Mutations in a minibinder for bacterial ribosome hibernation promotion factor

The target is the bacterial ribosome hibernation promotion factor, taken here as this sequence: MDLVLNGRGARITDRIREVARQKLSRLERMEPRVTRLQVEIISERNPRLGGAHRVEAAFDTPRHTFRAHADAPDVEAALDVVVEKLERQIRDHREKRRAKLIAGASRVKSAGNHERAPE

The starting design is an 80-residue minibinder: SKEREALSEFMWDLLEVVLPDQFEKMVKEIEENGGENAEEKKEELKENYKKEYKFFEKVGEEGTIEQMEEVIEFLEKLLQ

The two are predicted to dock like this:
């Protein structure tokens, strides 16, 4: 898995990099097919807005990209929310695919040479 | 061809469901059966999974219809 970590308005320290790697490793264990995980950390330091951090992530697999974002008072909290959102999306996508396969199994065995019938 | 595209899409759908499901089941079994080597066994499992997936990926990209049908038959036996 390639981890690409970028910052806007925030410096990506070695500490932030290690924290990100640890939190994101859960996603790799759940979905080993990940080819690239791209994470952007965006920090707003405007005192009028209270200061905030946004994390945006793209989790690439061979046939699908999962995307999530979160805003939080600190980077670690935003990363936690993004990880939870991505975990949910990966599971939901897998369940949707399973339902499709179950519903369509007889149709695929006919793809090469088959007479069509209504399902 | 339309036939190859349809078969390839079905094989990819199977890969996206079956292989992660098998991986998660085997990880769970390693965690439940414990032992001091659980993390090492999980890392080995992950490496074997990646090799297997790359092989099936190559079949989907470069394989013949017959090769894809063989992979599909294998994967369907793993799907409940």
């Amino acid at each position: 898995m390639d981890l690409v970590l970028n910052g806007r308005g925030a410096r990506i320290t070695d500490r932030i990099r290690e924290v990100a790697r640890q939190k994101l490793s859960r996603l790799e264990r759940m979905e080993p097919r990940v080819t690239r995980l791209q994470v952007e950390i965006i920090s707003e330091r405007n005192p009028r807005l209270g200061g905030a951090h946004r994390v945006e992530a793209a989790f690439d697999t061979p046939r699908h990209t999962f995307r999530a974002h979160a805003d939080a008072p600190d980077v670690e909290a935003a990363l936690d929310v993004v990880v939870e959102k991505l975990e949910r999306q990966i599971r939901d996508h897998r369940e949707k695919r399973r339902a499709k396969l179950i519903a369509g199994a007889s149709r695929v065995k006919s793809a090469g040479n088959h007479e069509r019938a209504p399902e | 061809s339309k036939e190859r595209e349809a078969l390839s899409e079905f094989m990819w759908d199977l890969l996206e469901v079956v292989l992660p499901d098998q991986f998660e089941k085997m990880v769970k079994e390693i965690e439940e059966n414990g032992g001091e080597n659980a993390e090492e066994k999980k890392e080995e499992l992950k490496e074997n999974y990646k090799k297997e997936y790359k092989f099936f990926e190559k079949v989907g990209e470069e394989g013949t219809i017959e090769q894809m049908e063989e992979v599909i038959e294998f994967l369907e036996k793993l799907l409940q």

All structures and effects on binding described here are a computer model's estimates, presumably sensible but never measured.

The first mutant changes Asp21 to Gln in the binder's first helix, replacing a negative charge with a neutral amide. The starting design has no reliably predicted position on the target, so Asp21 has no assignable partner. Computed binding goes down. The mutant cannot be placed with confidence either, and the starting design remains the running best.

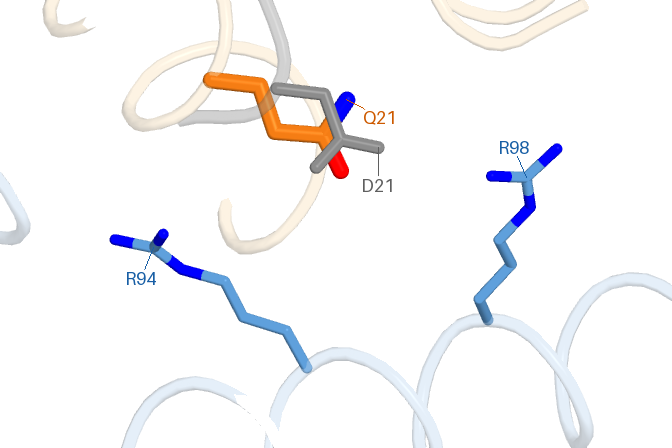
Binder Asp21 to Gln, with the old side chain in gray, the new one in orange, and target Arg94 and Arg98 in blue. Throughout, dashed lines are the polar contacts of just the one model drawn; the text goes by what most predictions agree on, which may be fewer bonds.

The next mutant combines Trp12 to Ala and Phe23 to Met in the first helix with Glu47 to Arg in the second. It removes two aromatic side chains and reverses a charge, all at positions whose contacts are unknown. Computed binding stays about level, and the mutations are dropped. With the placement still uncertain, there is no telling whether each is harmless or their effects cancel.

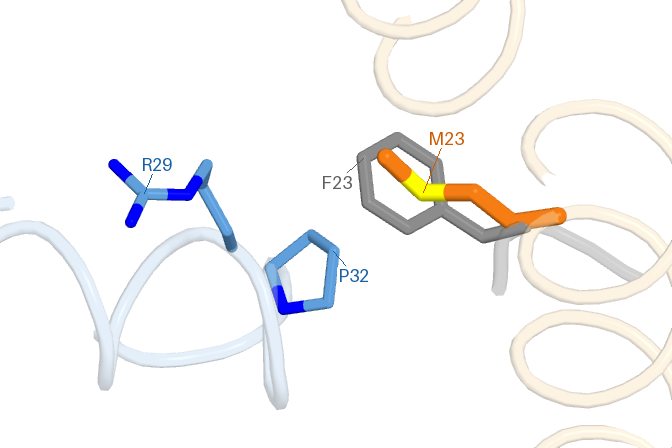
Binder Phe23 to Met, with target Arg29 and Pro32.

Glu16 to Ala cuts an acidic side chain of the first helix, again without known partners, back to a methyl group. There is little change in computed binding. No dependable arrangement of the two proteins emerges, and Glu16 stays.

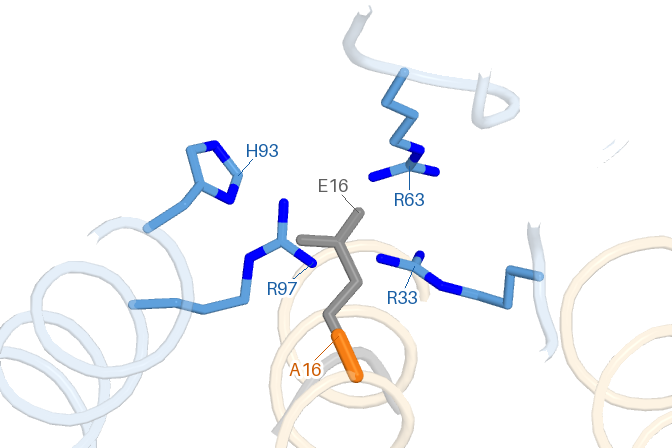
Binder Glu16 to Ala, with target Arg33, Arg63, His93 and Arg97.

Glu16 to Ala is then joined by Tyr49 to Arg and Tyr53 to His, which replace two second-helix tyrosines of undetermined contacts. Computed binding goes down, and the complex remains ill defined. Since the alanine alone makes little difference, suspicion falls on the tyrosine replacements, though neither can be singled out.

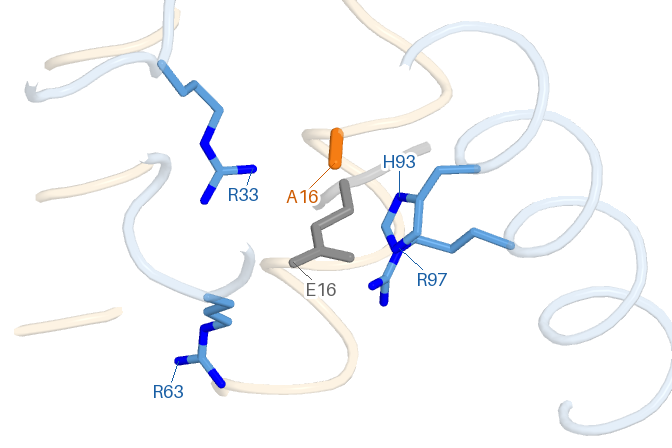
Binder Glu16 to Ala in the triple mutant, with target Arg33, Arg63, His93 and Arg97.

Trp12 to Leu exchanges a broad aromatic side chain, with no established partner, for a smaller aliphatic one. This leaves computed binding much as it was. The binder still has no settled position, and the mutation is set aside.

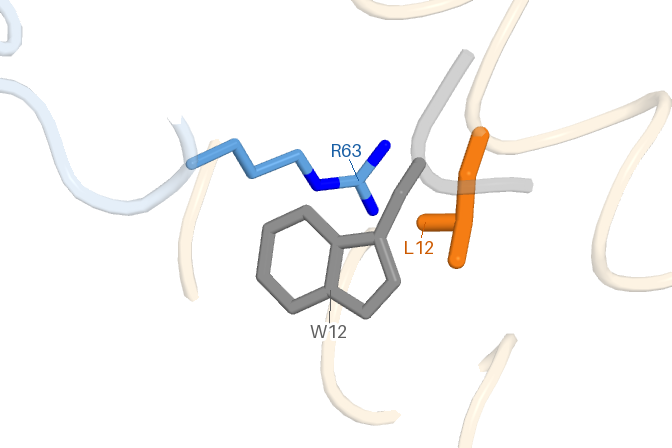
Binder Trp12 to Leu, with target Arg63.

Phe23 to Met is now made alone, putting a flexible chain in place of a rigid ring whose contacts cannot be assigned. Computed binding goes down, with no trustworthy structure to explain why. The earlier mutant containing this methionine holds level, so its companion mutations may offset the loss.

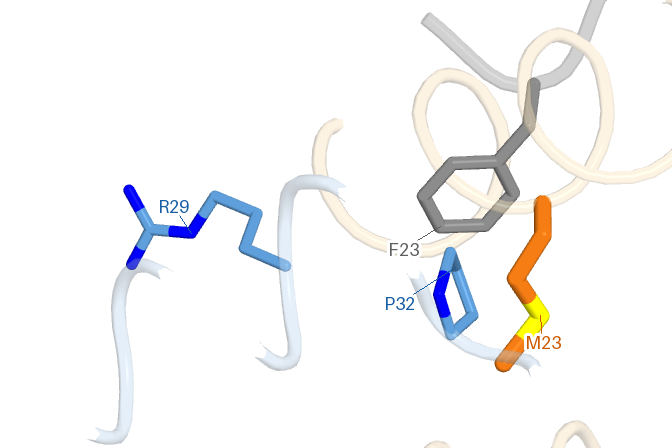
Binder Phe23 to Met as a single mutation, with target Arg29 and Pro32.

Asp21 to Ala, also made in the unplaced starting design, removes the carboxylate and leaves no polar group in its stead. Down goes computed binding, and the geometry stays unresolved. Both Gln and Ala fare worse than Asp, which suggests that the negative charge is useful against this arginine-rich target.

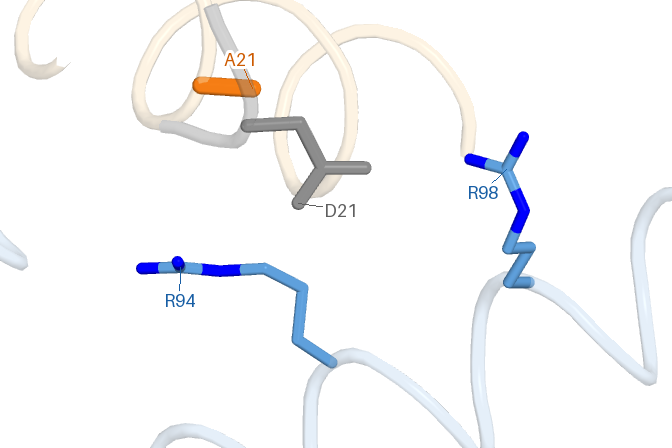
Binder Asp21 to Ala, with target Arg94 and Arg98.

Tyr49 to Val puts a short, branched hydrocarbon in the second helix, where the tyrosine has no identifiable partner. Computed binding goes up, and this mutant becomes the running best. The binder now takes a definite position, with Val49 resting against target Pro32. A compact nonpolar group plausibly fits the proline ring better than a bulky phenol does, letting the surrounding surfaces meet.

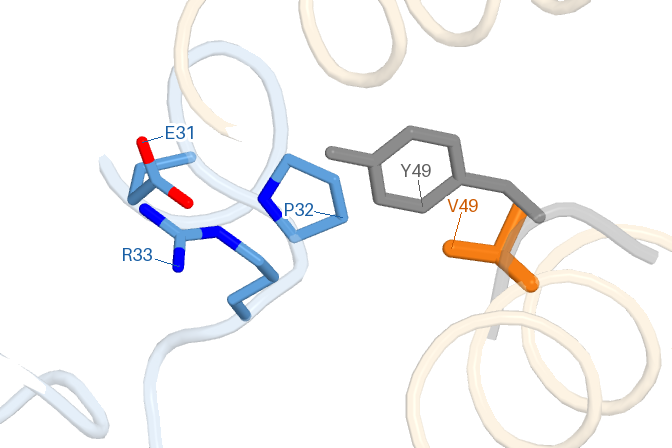
Binder Tyr49 to Val, with target Glu31, Pro32 and Arg33.

With Val49 carried forward, the next mutation is Lys28 to Arg, at a first-helix position that makes no lasting contact with the target. Computed binding hardly moves, so the lysine is retained. The arginine only grazes target Arg29, and a glancing encounter between like charges would be expected to offer little.

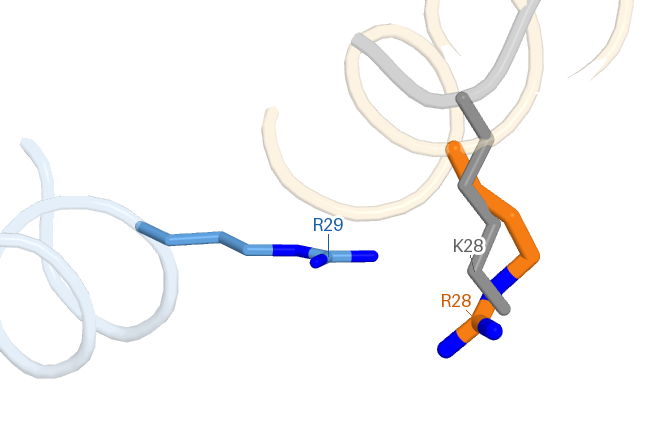
Binder Lys28 to Arg, with target Arg29.

Pro20 to Trp enlarges a first-helix residue that lies against target Pro32 and Arg94. Computed binding goes down sharply, and the binder can no longer be placed reliably. The indole is probably too large for the space the proline occupies. Proline also tends to bend a helix, so the mutation may disturb a backbone shape that suits the target.

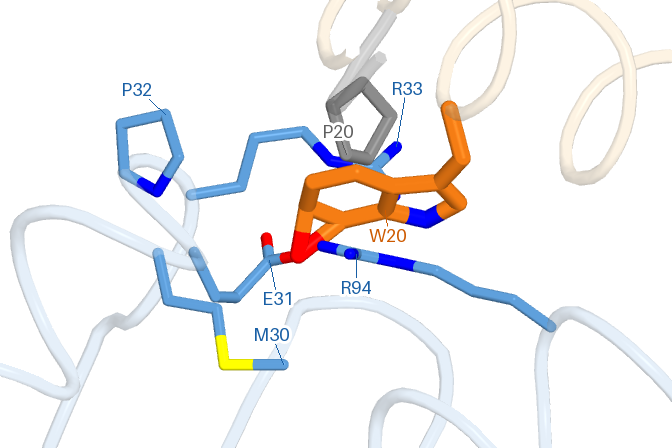
Binder Pro20 to Trp, with target Met30, Glu31, Pro32, Arg33 and Arg94.

Trp12 to Leu is tried on the Val49 design, in which the tryptophan leans on target Arg63. Computed binding goes up, and Leu12 joins the running best. The leucine keeps that packing and adds a backbone hydrogen bond to the same arginine, although binder Asp21 loses its salt bridge to target Arg94. The smaller side chain may allow a closer approach. The same mutation makes little difference in the starting design, presumably because a local refinement counts only once the binder has a settled position.

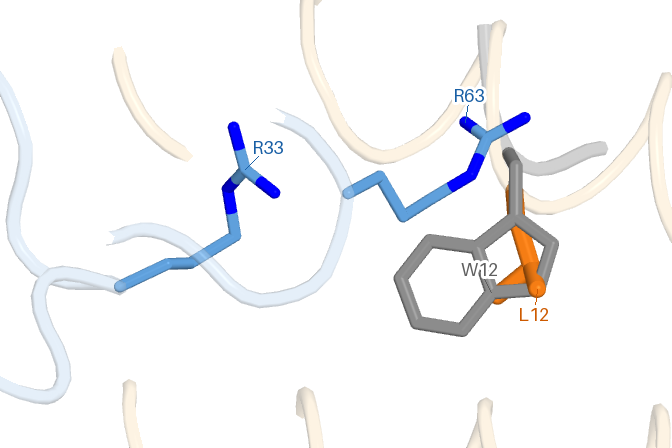
Binder Trp12 to Leu, with target Arg33 and Arg63.

Glu57 to Ala shortens a second-helix residue that just brushes target Pro62. Computed binding is essentially unchanged, and the mutation is not kept. The alanine makes no persistent contact, so the glutamate's light touch seems to be worth little.

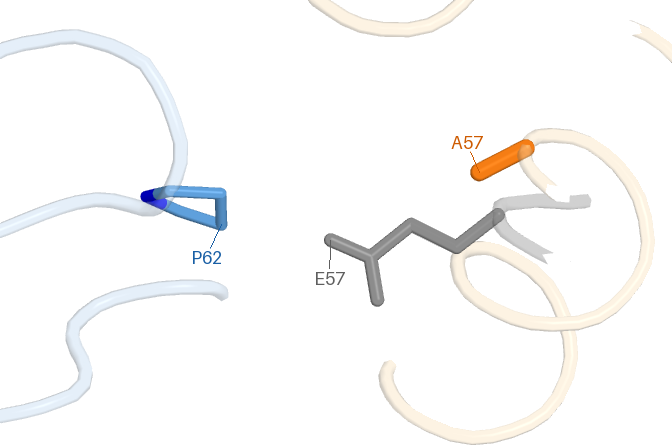
Binder Glu57 to Ala, with target Pro62.

Lys46 to His alters a second-helix residue that lies along target Glu28 and forms a salt bridge with it. With histidine there, computed binding goes down. The new ring hydrogen-bonds to target Glu28 and packs against both it and Pro32, but the salt bridge is gone. A mostly neutral imidazole is apparently a poor substitute for the charged amine.

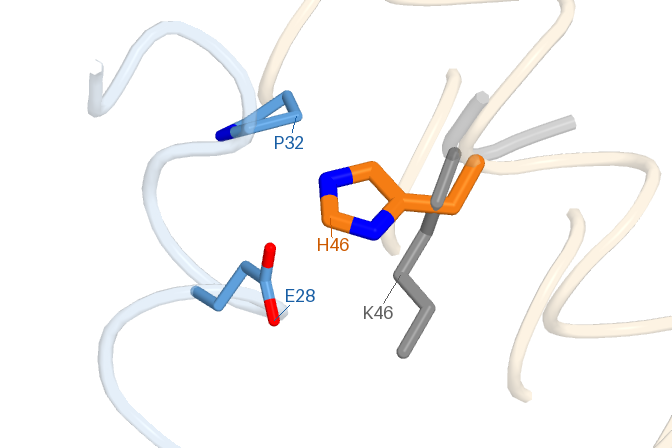
Binder Lys46 to His, with target Glu28 and Pro32.

Leu19 to Ile moves the branch point of a first-helix side chain that has no regular contact with the target. Computed binding goes up, and the running best now carries Ile19 along with Leu12 and Val49. The isoleucine packs against target Arg33. Size and polarity scarcely differ, so shape is the likely cause: branching nearer the backbone may present a methyl group to the arginine's side chain.

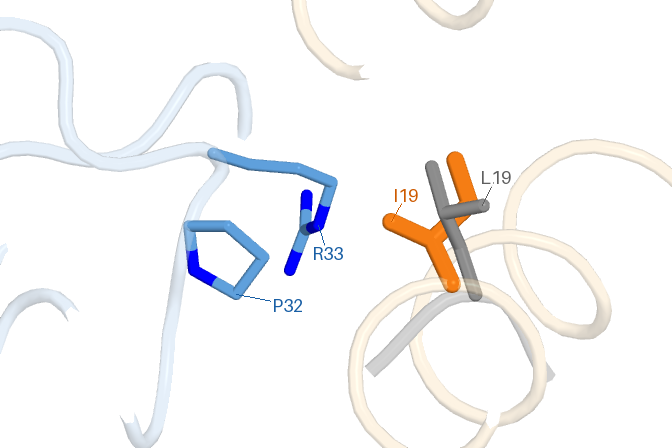
Binder Leu19 to Ile, with target Pro32 and Arg33.

The next mutant makes one mutation in each helix: Glu16 to Gly, Tyr53 to Arg and Glu69 to Arg. Binder Glu16 packs against target Arg33 and Arg63 and forms salt bridges with Arg63 and Arg97. Binder Tyr53 rests on target Arg33 and Pro62, while binder Glu69 only skims target Arg116. Computed binding goes down a long way, and the defined complex is lost. The causes cannot be separated, but the mutant gives up salt bridges and aromatic packing, puts a flexible glycine in a helix, and brings positive charge toward a positive surface.

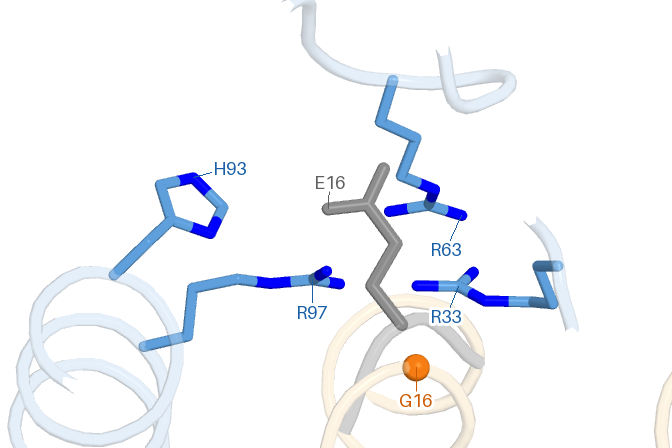
Binder Glu16 to Gly, with target Arg33, Arg63, His93 and Arg97.

Lys46 to Leu replaces the binder's salt-bridge partner for target Glu28 with a pure hydrocarbon. Computed binding goes down, and Lys46 stays. The leucine packs against target Glu28 and Pro32, and contacts shift elsewhere. Target Arg94 gains packing from binder Val17 and salt bridges from binder Asp21 and Glu24. Meanwhile binder Glu24 loses its salt bridge to target Arg29, binder Ile19 leaves target Arg33, and binder Tyr53 leaves target Pro62. Both His and Leu at position 46 add packing yet fare worse, which points to the charge pair as the feature that matters.

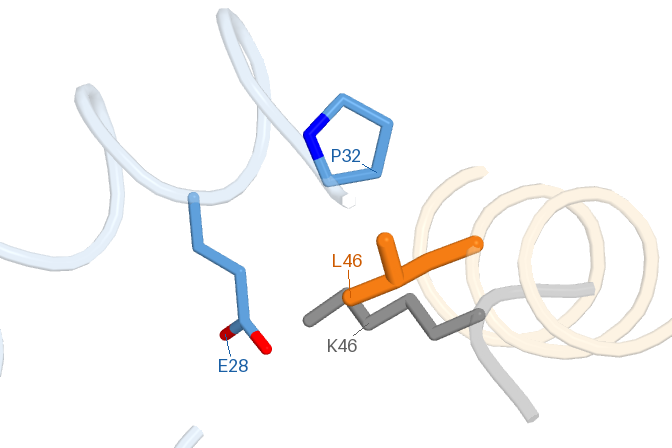
Binder Lys46 to Leu, with target Glu28 and Pro32.

Phe10 to Tyr and Met11 to Ile in the first helix are combined with Glu47 to Arg in the second. Binder Phe10 sits against target Leu101, and the other two have no consistent target contact. Computed binding goes up, and all three mutations enter the running best. Tyr10 keeps the contact with target Leu101, Ile11 and Arg47 still lack steady partners, and binder Leu79, near the end of the chain, now packs against target Leu101 and Ile102. The gain may come from a small adjustment that extends this hydrophobic patch, but no single mutation can be credited.

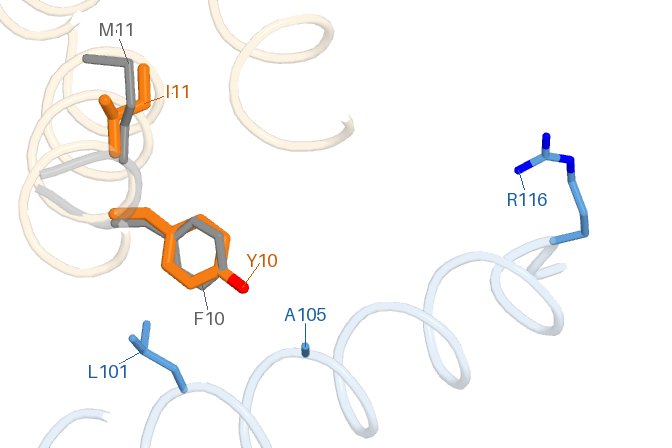
Binder Phe10 to Tyr and Met11 to Ile, with target Leu101, Ala105 and Arg116.

Ile19 to Tyr puts an aromatic ring where the isoleucine meets target Arg33. Computed binding goes down steeply. The tyrosine makes only faint contact with target Pro32, while binder Val49 comes away from that proline and binder Tyr53 from target Pro62. The larger side chain probably props the second helix away from the target's loops.

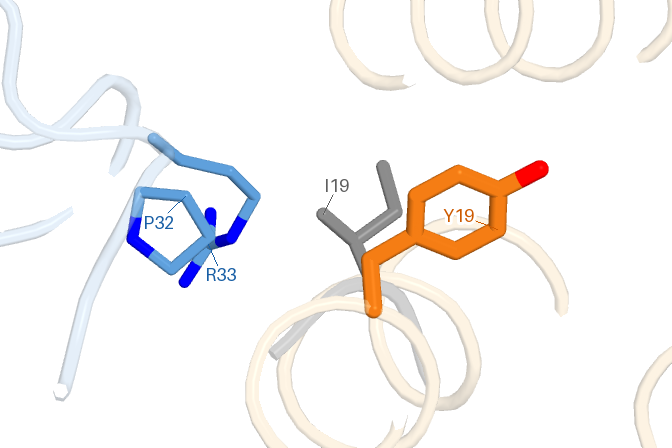
Binder Ile19 to Tyr, with target Pro32 and Arg33.

The best design overall carries Phe10 to Tyr, Met11 to Ile, Trp12 to Leu, Leu19 to Ile, Glu47 to Arg and Tyr49 to Val. Its computed binding is far above that of the starting design, and its interface is predicted with confidence.

Its sequence is: SKEREALSEYILDLLEVVIPDQFEKMVKEIEENGGENAEEKKEELKRNVKKEYKFFEKVGEEGTIEQMEEVIEFLEKLLQ

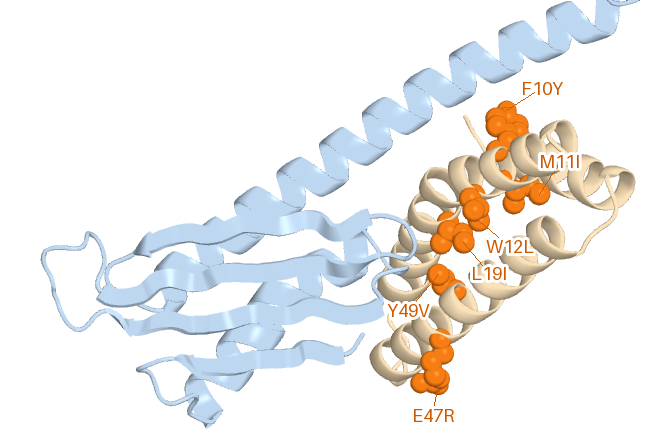
The whole final complex, with the target in pale blue, the binder in pale orange, and side chains that differ from the start as orange spheres.

Against this target, the predictions favor a helix that offers acidic side chains to a spread of arginines. Binder Asp13 and Glu16 pair with target Arg63 and Arg97, binder Asp21 with target Arg98, and binder Glu24 and Glu31 with target Arg29. A positive charge is preferred at binder position 46, where lysine meets target Glu28. Hydrogen bonds from binder Glu16 to target His93 and from binder Lys50 to the backbone of target Val34 add to this polar network, though many of these contacts are seen only in the modelled complex and are not probed by mutation.

The predictions also favor compact nonpolar residues around the target's Pro32 and Arg33 loop, namely binder Ile19, Pro20 and Val49, flanked by the rings of binder Phe23 and Tyr53. Leucine suits binder position 12 beside target Arg63, and binder Tyr10, Leu14, Val17 and Leu79 cover the hydrophobic patch around target Leu101. What the predictions disfavor is a large aromatic side chain at binder position 19, 20 or 49, methionine alone in place of Phe23, loss of the charge at 21 or 46, and, less certainly, stripping acids from the binding face while adding arginines opposite the target's own.